Minibinder replacements against a Rhodospirillales HEPN domain-containing protein

A phenylalanine on one of the target's helices marked this site, with a glutamine and a histidine nearby and many charged side chains along an adjacent helix. The target was a HEPN domain-containing protein from Rhodospirillales, possibly a single domain of it, and the binder was an 89-residue helical miniprotein. All structures and outcomes here were computed, and none was confirmed by experiment.

Target sequence: MSGPDEQDIIQWQDALRWLERAMDDLRAVRVLLRDGITMQAAFHLQQAIEKSLKALLVVARQDVRKTHDLNTLADLARRHWPALVASPFALSYVSRWYIISRYPGDDDIGPTAAEVQAALPEVEALFSTVIDQAPAAVAPEAESIRQGGR

Starting binder: SPPPTAEEIIEEGEEAYEEVPIEEILRFYIELLERASEAGVEDIQEVANGGFRLEMRLEEAEEEGVEIDEEDVKAFLRLAMRLLRQIEQ

Predicted complex (target, then binder):
């Protein structure tokens, strides 16, 4: 099997920038949940999924779409990696966490801390699955990002 | 160039914010959250609110096709500098 061409490596270098930002979001989720700040934790968890999916779109040489709709991003990513996004946690529900967090209103029902906590390991698993796709040429950098390096 | 450290942001202050990419300011927000939590600073909610507000203003500006309001960035930087001094005490 031939290794990735030079353009694929360039795309993965760019995708790793997105994944590094997704890891930052996951770090924020852990801190915010620990300190009982659930709405901002939910926002960052949604952002971690969004950035992980956008990294796949970069690799697929697709324009990174300006959308926060996780189902749209997942559908596009699934066209290139059908097994990868096979079991995302209720993406329609989590997708709403961006809007609810942005405009907490008197009739908006945000997620509970338990819901965000339950989703966190599934999002961490998605992140890991995406970064596992990195070719050998950038695997050391990808592993550094996975371990929370900078 | 590597992203600015917390000390570099303090030294640069709000006067130098235009030379620091907004993405690096947002990354610093995440680092500030972690440091504030580890130090036991009582104002962790204020850090979370400040960073979240900055992110929302950036998204609103992008959606409207305009540049982010300079005062929103400066407000975050003033908060960050104050909280970082508390952490270092």
């Amino acid at each position: 099997m031939s290794g990735p061409d030079e353009q694929d490596i360039i795309q993965w270098q760019d995708a790793l920038r997105w994944l590094e930002r997704a890891m930052d979001d996951l770090r924020a989720v852990r801190v915010l949940l620990r300190d009982g700040i659930t709405m901002q934790a939910a926002f960052h968890l949604q952002q971690a999924i969004e950035k992980s999916l956008k990294a796949l779109l970069v690799v697929a040489r697709q324009d990174v779409r300006k959308t926060h709709d996780l189902n749209t991003l997942a559908d596009l990513a699934r066209r290139h990696w059908p097994a990868l996004v096979a079991s995302p946690f209720a993406l329609s529900y989590v997708s709403r966490w961006y809007i609810i967090s942005r405009y907490p209103g008197d009739d908006d029902i945000g997620p509970t801390a338990a819901e965000v906590q339950a989703a966190l390991p599934e999002v961490e698993a998605l992140f890991s699955t995406v970064i596992d796709q990195a070719p050998a040429a950038v695997a050391p950098e990808a592993e550094s990002i996975r371990q929370g390096g900078r | 160039s590597p992203p600015p450290t917390a000390e570099e942001i303090i030294e640069e202050g709000e006067e130098a914010y235009e030379e620091v990419p907004i993405e690096e300011i947002l990354r610093f927000y995440i680092e500030l959250l972690e440091r504030a939590s580890e130090a036991g600073v009582e104002d962790i909610q204020e850090v979370a609110n400040g960073g979240f507000r900055l992110e929302m203003r950036l998204e609103e500006a992008e959606e409207e096709g305009v540049e982010i309001d300079e005062e929103d960035v400066k407000a975050f930087l003033r908060l960050a500098m104050r909280l970082l001094r508390q952490i270092e005490q």

In the starting model, binder helix 2 lay along the target from Glu20 to Asp35 and also reached its His44. Binder helix 3 ran past the target's Ile37, Gln40 and Phe43 toward Lys66, His68 and Arg102. Each mutant was made from, and compared with, the working design, meaning the best one up to that point. Replacements always refer to the binder.

1. L33I/S37D was a poorer predicted binder than the starting design. Ile33 sat more closely against the target's Ala28, Val31 and Leu32 than leucine had. Binder Ser37, however, had hydrogen-bonded to both Arg34 and Asp35 of the target. Aspartate formed a salt bridge with the arginine but put a negative charge beside Asp35, which may have outweighed the added packing.

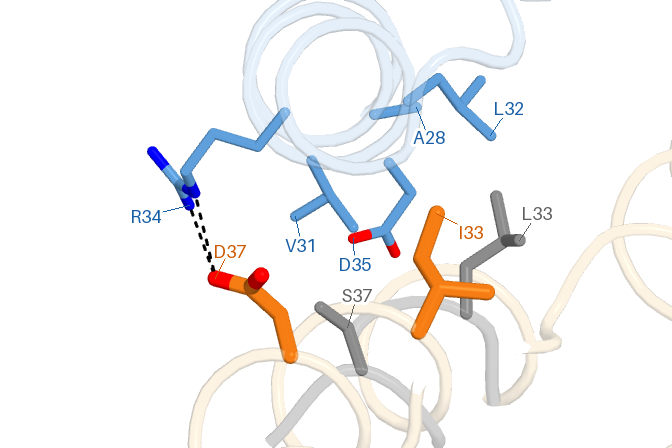
L33I/S37D by target Ala28, Val31, Leu32, Arg34 and Asp35, with old side chains in gray, new ones in orange and target residues in blue. Each close-up shows one of several predicted models, with close polar atoms joined by dashes; only those that persist from model to model count as bonds in the text.

2. With L26A/Q45V, predicted affinity fell. Binder position 26 had no consistent contact with the target in either form, and Val45 rested on target Ile37 as glutamine had. Elsewhere, the hydrogen bond from binder Tyr29 to target His44 disappeared. The local contacts did not explain the drop, though trimming the leucine may have loosened the binder's own fold.

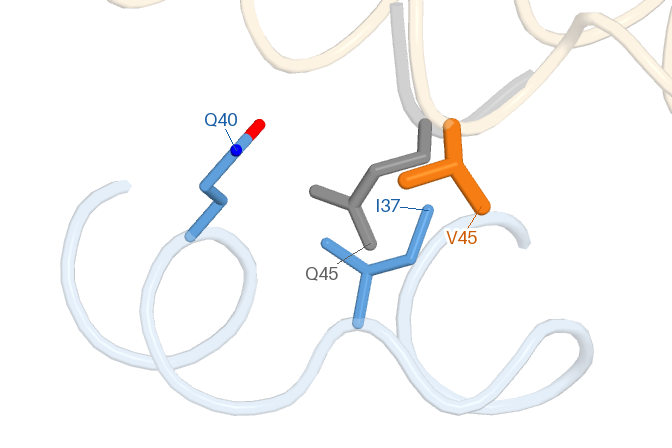
Q45V with target Ile37 and Gln40.

3. S37T ranked lower. Threonine kept a hydroxyl, yet it only leaned on target Arg34 and made neither of serine's hydrogen bonds. Binder Tyr29 also lost its bond to target His44. Together with the first mutant, this suggested that position 37 needed a small, unbranched, neutral side chain to fit between the target's opposite charges.

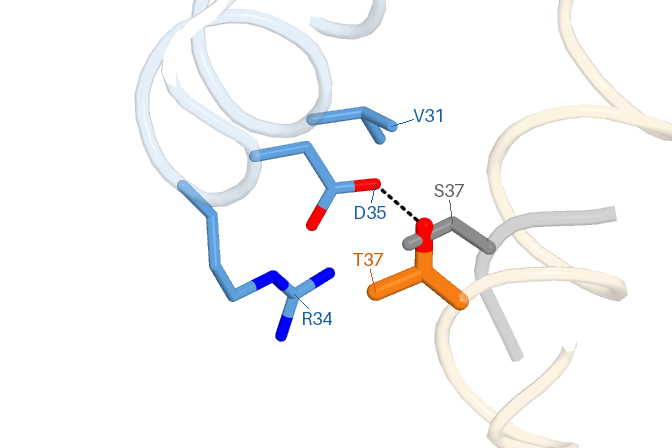
S37T with target Val31, Arg34 and Asp35.

4. E34Q/N49Q was expected to hurt binding. Binder Glu34 had formed a salt bridge with target Arg27 and packed against Val31, whereas the neutral glutamine offered only a hydrogen bond to that arginine. Gln49, one carbon longer than asparagine, lost the hydrogen bond to target Gln40. Either loss could have been responsible.

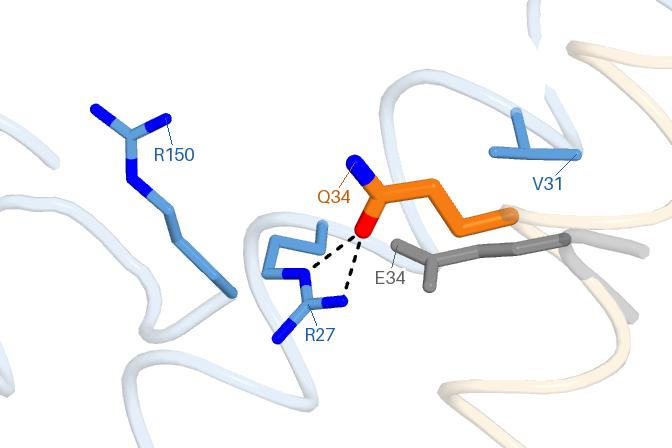
E34Q with target Arg27, Val31 and Arg150.

5. Predicted affinity also fell for E34L/M56R. Leu34 lay against target Arg27 but could not pair with its charge. Binder Met56 had touched both Phe43 and Arg102 of the target, and arginine kept only the contact with Arg102, itself positive. A new salt bridge from binder Glu59 to target Arg102 apparently did not make up the difference.

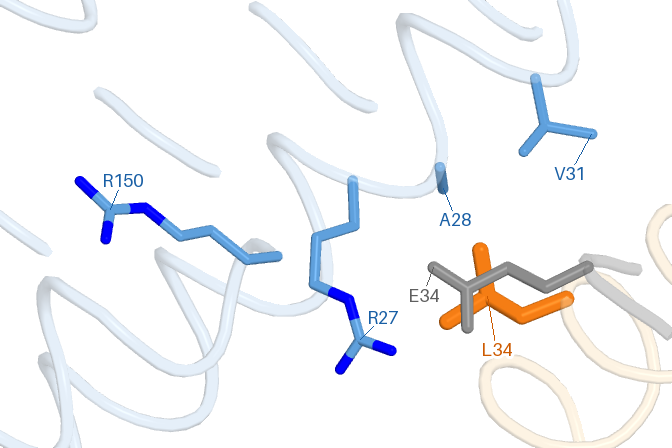
E34L with target Arg27, Ala28, Val31 and Arg150.

6. Y29H/M56Y ranked below the working design. Binder Tyr29 had both packed against and hydrogen-bonded to target His44, while the shorter histidine made no lasting contact. Tyr56 stayed on target Arg102 but left Phe43, perhaps because a rigid ring could not follow the path of a flexible methionine.

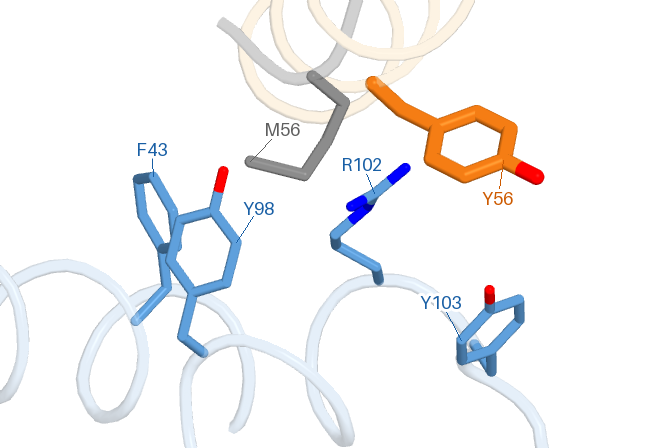
M56Y with target Phe43, Tyr98, Arg102 and Tyr103.

7. E59K/E60M left predicted affinity about the same. Lys59 exchanged a hydrogen bond to target His68 for one to Gln47 and packed against Phe43, though it came near the like charge of target Lys51. Met60 gave up a salt bridge with target Arg102, and binder Glu63 took over the bond to His68. Gains and losses may have cancelled, and the pair was not kept.

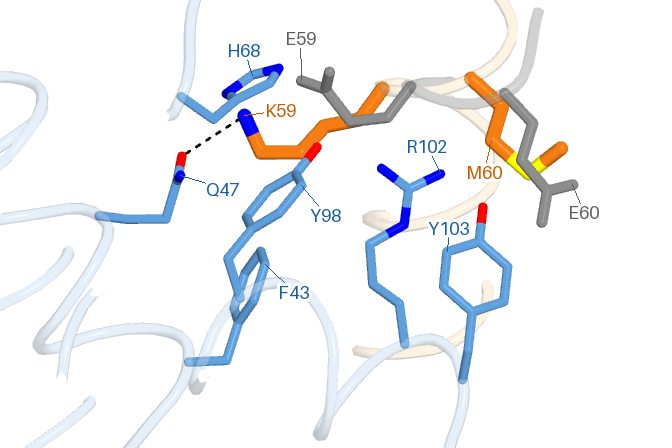
E59K/E60M with target Phe43, Gln47, His68, Tyr98, Arg102 and Tyr103.

8. I30V/E59D was a better predicted binder and became the working design. The smaller Val30 still lay against target Asp24 and Arg27, but no longer Ala28. Asp59 left target His68 for a hydrogen bond to Tyr98 and a salt bridge with Arg102. The shorter acid may have suited that spot better, although neither replacement was tried alone.

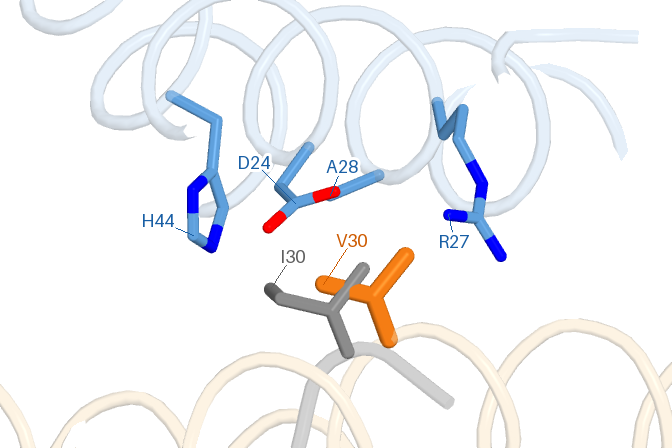
I30V with target Asp24, Arg27, Ala28 and His44.

9. E34F/E55M ranked lower. Phe34 kept the contact with target Val31 but lost the salt bridge with Arg27, which binder Glu31 picked up. Met55 removed a negative charge near target Asp25 and packed against Phe43 and His44. Those changes looked reasonable, so the contacts gave no clear reason for the decline.

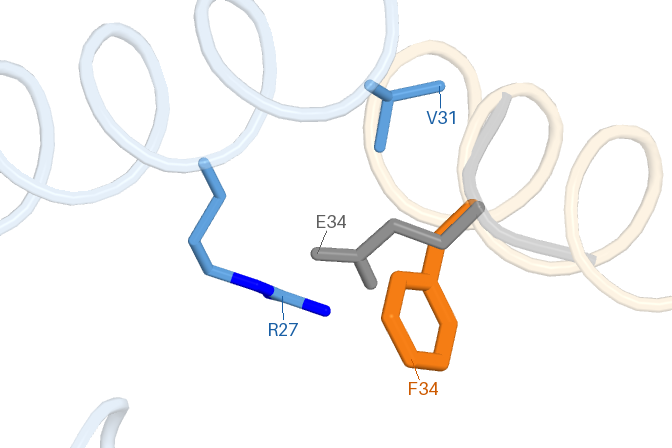
E34F with target Arg27 and Val31.

10. F52Q raised predicted affinity and was carried forward. Binder Phe52 had simply packed against target Gln40, Phe43 and Ser101. Glutamine kept the Phe43 contact and added hydrogen bonds to Gln40 and Ser101, including the serine's backbone. Binder Gln45 also gained a bond to target Gln40, while binder Asp59 lost its salt bridge. The amide probably satisfied polar groups that the ring had only covered.

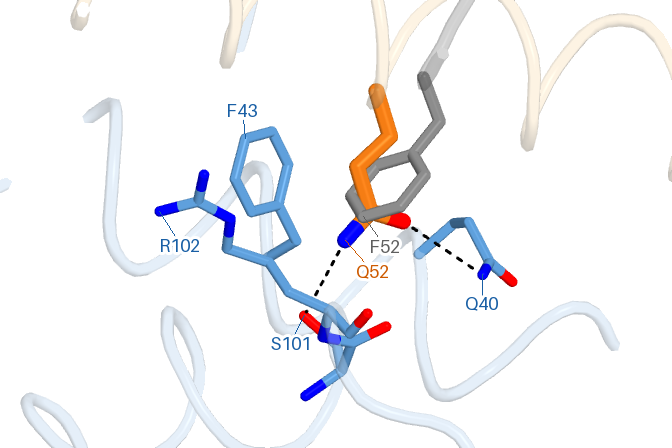
F52Q with target Gln40, Phe43, Ser101 and Arg102.

11. E23D/E31D made no clear difference to the ranking and was set aside. The two binder glutamates had only grazed target Arg21 and Arg27, respectively, and each aspartate formed a salt bridge with its arginine. Such pairs may add little when water competes for both charges.

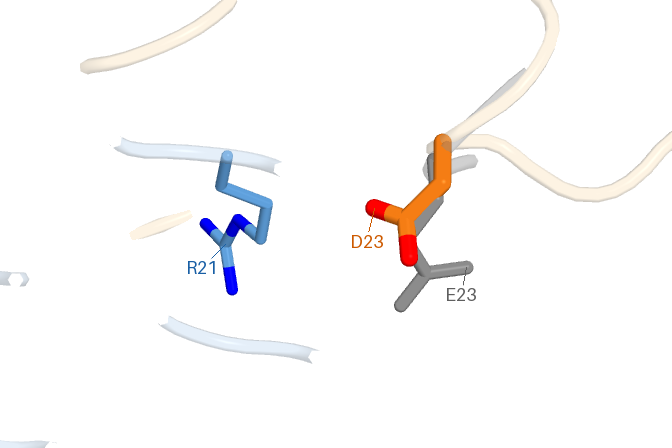
E23D with target Arg21.

12. R27K/I44D was a far poorer predicted binder. The complex could not be modelled reliably, so the new contacts were unknown. In the working design, binder Arg27 had formed a salt bridge with target Asp24, and binder Ile44 had packed against target Ile37. Placing an acid against that hydrophobic residue, close to target Asp35, seemed the likelier cause, but the lysine could not be ruled out.

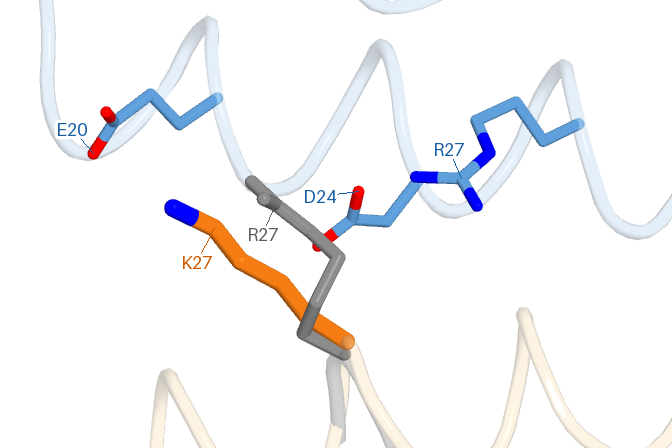
R27K, laid onto the earlier design's pose, with target Glu20, Asp24 and Arg27.

13. E31D/E34N ranked level with the working design and was not adopted. Asn34 lost the salt bridge with target Arg27, but stayed on Val31 and hydrogen-bonded to target Arg34. Binder Asp31 paired with the target's Arg27 instead. Moving the charge one helical turn thus seemed tolerable when position 34 remained small and polar.

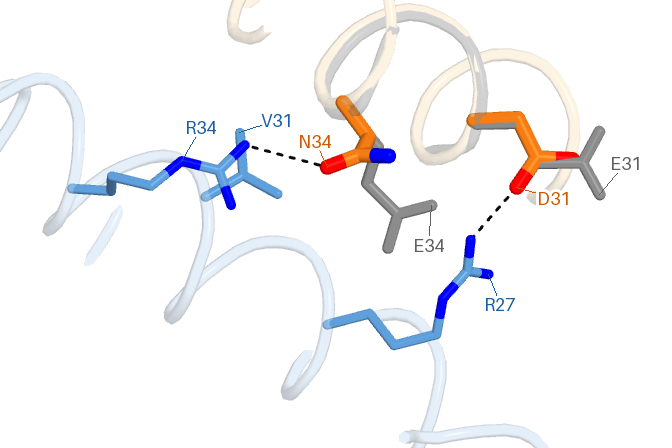
E31D/E34N with target Arg27, Val31 and Arg34.

14. For A48L/Q52L, predicted affinity was essentially unchanged, and the working design stayed. Leu52 kept the packing against target Phe43 but lost all of glutamine's hydrogen bonds, and binder Tyr29 came away from target His44. Leu48 reached target Ile37 as well as Gln40, where alanine had touched only Gln40. That added hydrophobic contact may have offset the losses.

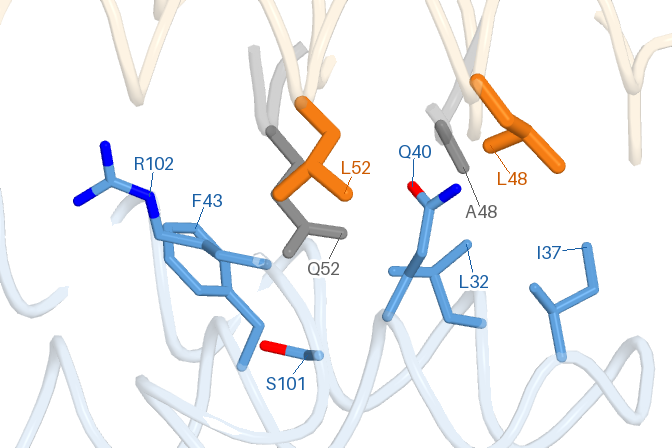
A48L/Q52L with target Leu32, Ile37, Gln40, Phe43, Ser101 and Arg102.

15. E23D/A80N ranked higher and became the working design. Asp23 again formed a salt bridge with target Arg21, and binder Val30 regained contact with target Ala28. Position 80, on binder helix 4, had no regular contact with the target before or after. Since the same bridge had brought no net gain in mutant 11, it could not take sole credit, and Asn80 may have acted indirectly through the fold.

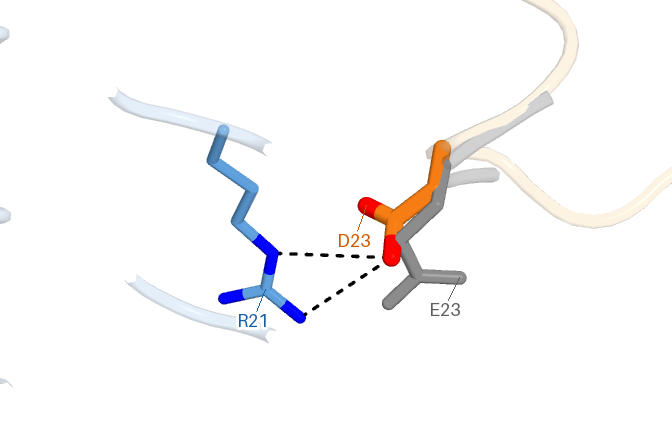
E23D with target Arg21.

16. Q52Y/M56G was expected to weaken binding. By this stage, binder Gln52 hydrogen-bonded to target Gln40 and the backbone of Tyr98, and binder Met56 lay against target Phe43 and Tyr98. Tyr52 packed against Gln40 and Phe43 without those bonds, while Gly56 had no side chain to reach either aromatic ring. Glycine may also have destabilized the helix.

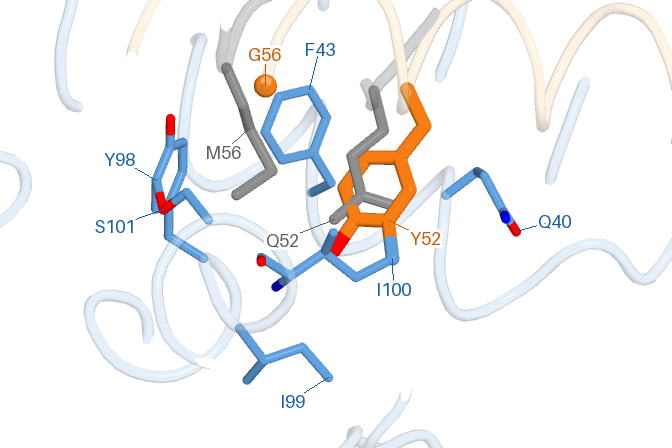
Q52Y/M56G with target Gln40, Phe43, Tyr98, Ile99, Ile100 and Ser101.

17. Q45Y neither helped nor hurt in the prediction and was not kept. Tyrosine preserved the contact with target Ile37 and replaced glutamine's hydrogen bond to target Gln40 with packing. Binder Asn49 lost its own bond to Gln40, while binder Ala48 gained contact with target Leu32. The position appeared to have room for a ring without benefiting from one.

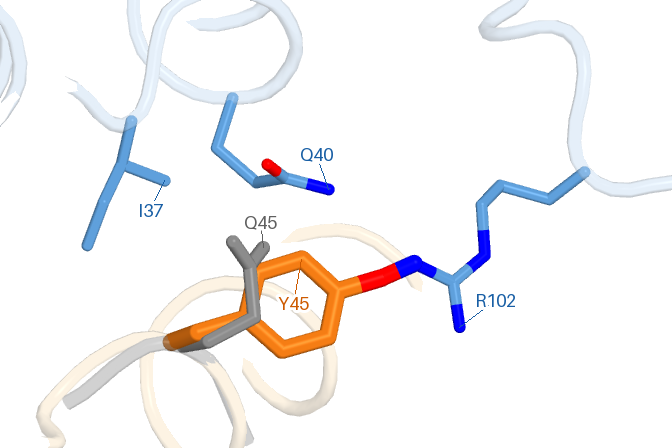
Q45Y with target Ile37, Gln40 and Arg102.

The best design overall came from mutant 15 and carried E23D/I30V/F52Q/E59D/A80N. It ranked far higher than the starting design, and its interface was modelled with confidence.

Final binder: SPPPTAEEIIEEGEEAYEEVPIDEILRFYVELLERASEAGVEDIQEVANGGQRLEMRLDEAEEEGVEIDEEDVKAFLRLNMRLLRQIEQ

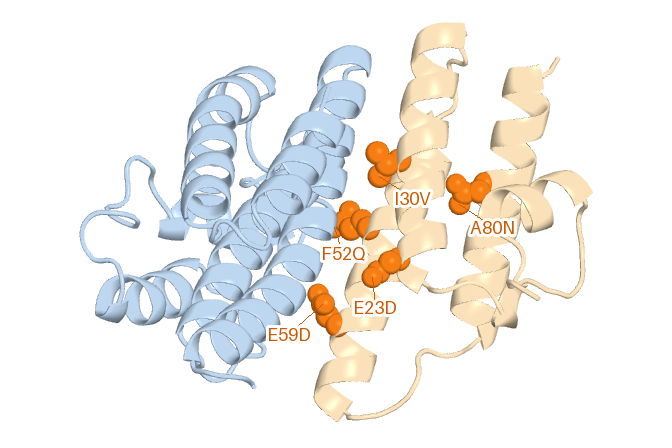
The final complex, with the target in pale blue, the binder in pale orange and the side chains that differ from the start as orange spheres.

On binder helix 3, the predictions favored covering target Phe43 while satisfying the polar groups around it. Glutamine at 52 did both and was the only replacement that improved the ranking alone, though leucine was tolerated alongside Leu48. Methionine was preferred at 56: every mutant with arginine, tyrosine or glycine there lost that position's Phe43 contact and ranked lower, although each carried a second replacement. The favored arrangement also had hydrophobic Ile44 against target Ile37, amides at 45 and 49 toward target Gln40, and a short acid at 59 by target Tyr98.

On binder helix 2, the predictions favored serine at 37 between target Arg34 and Asp35, a compact hydrophobic residue at 30, and tyrosine at 29 facing target His44. Charges were complementary, with binder Asp23 at target Arg21, binder Arg27 at target Asp24, and an acid at 34, or possibly 31, at target Arg27. The predictions argued against threonine or aspartate at 37 and, less directly, against large hydrophobic residues at 34 and an acid at 44. Extra salt bridges or packing did not reliably raise predicted affinity.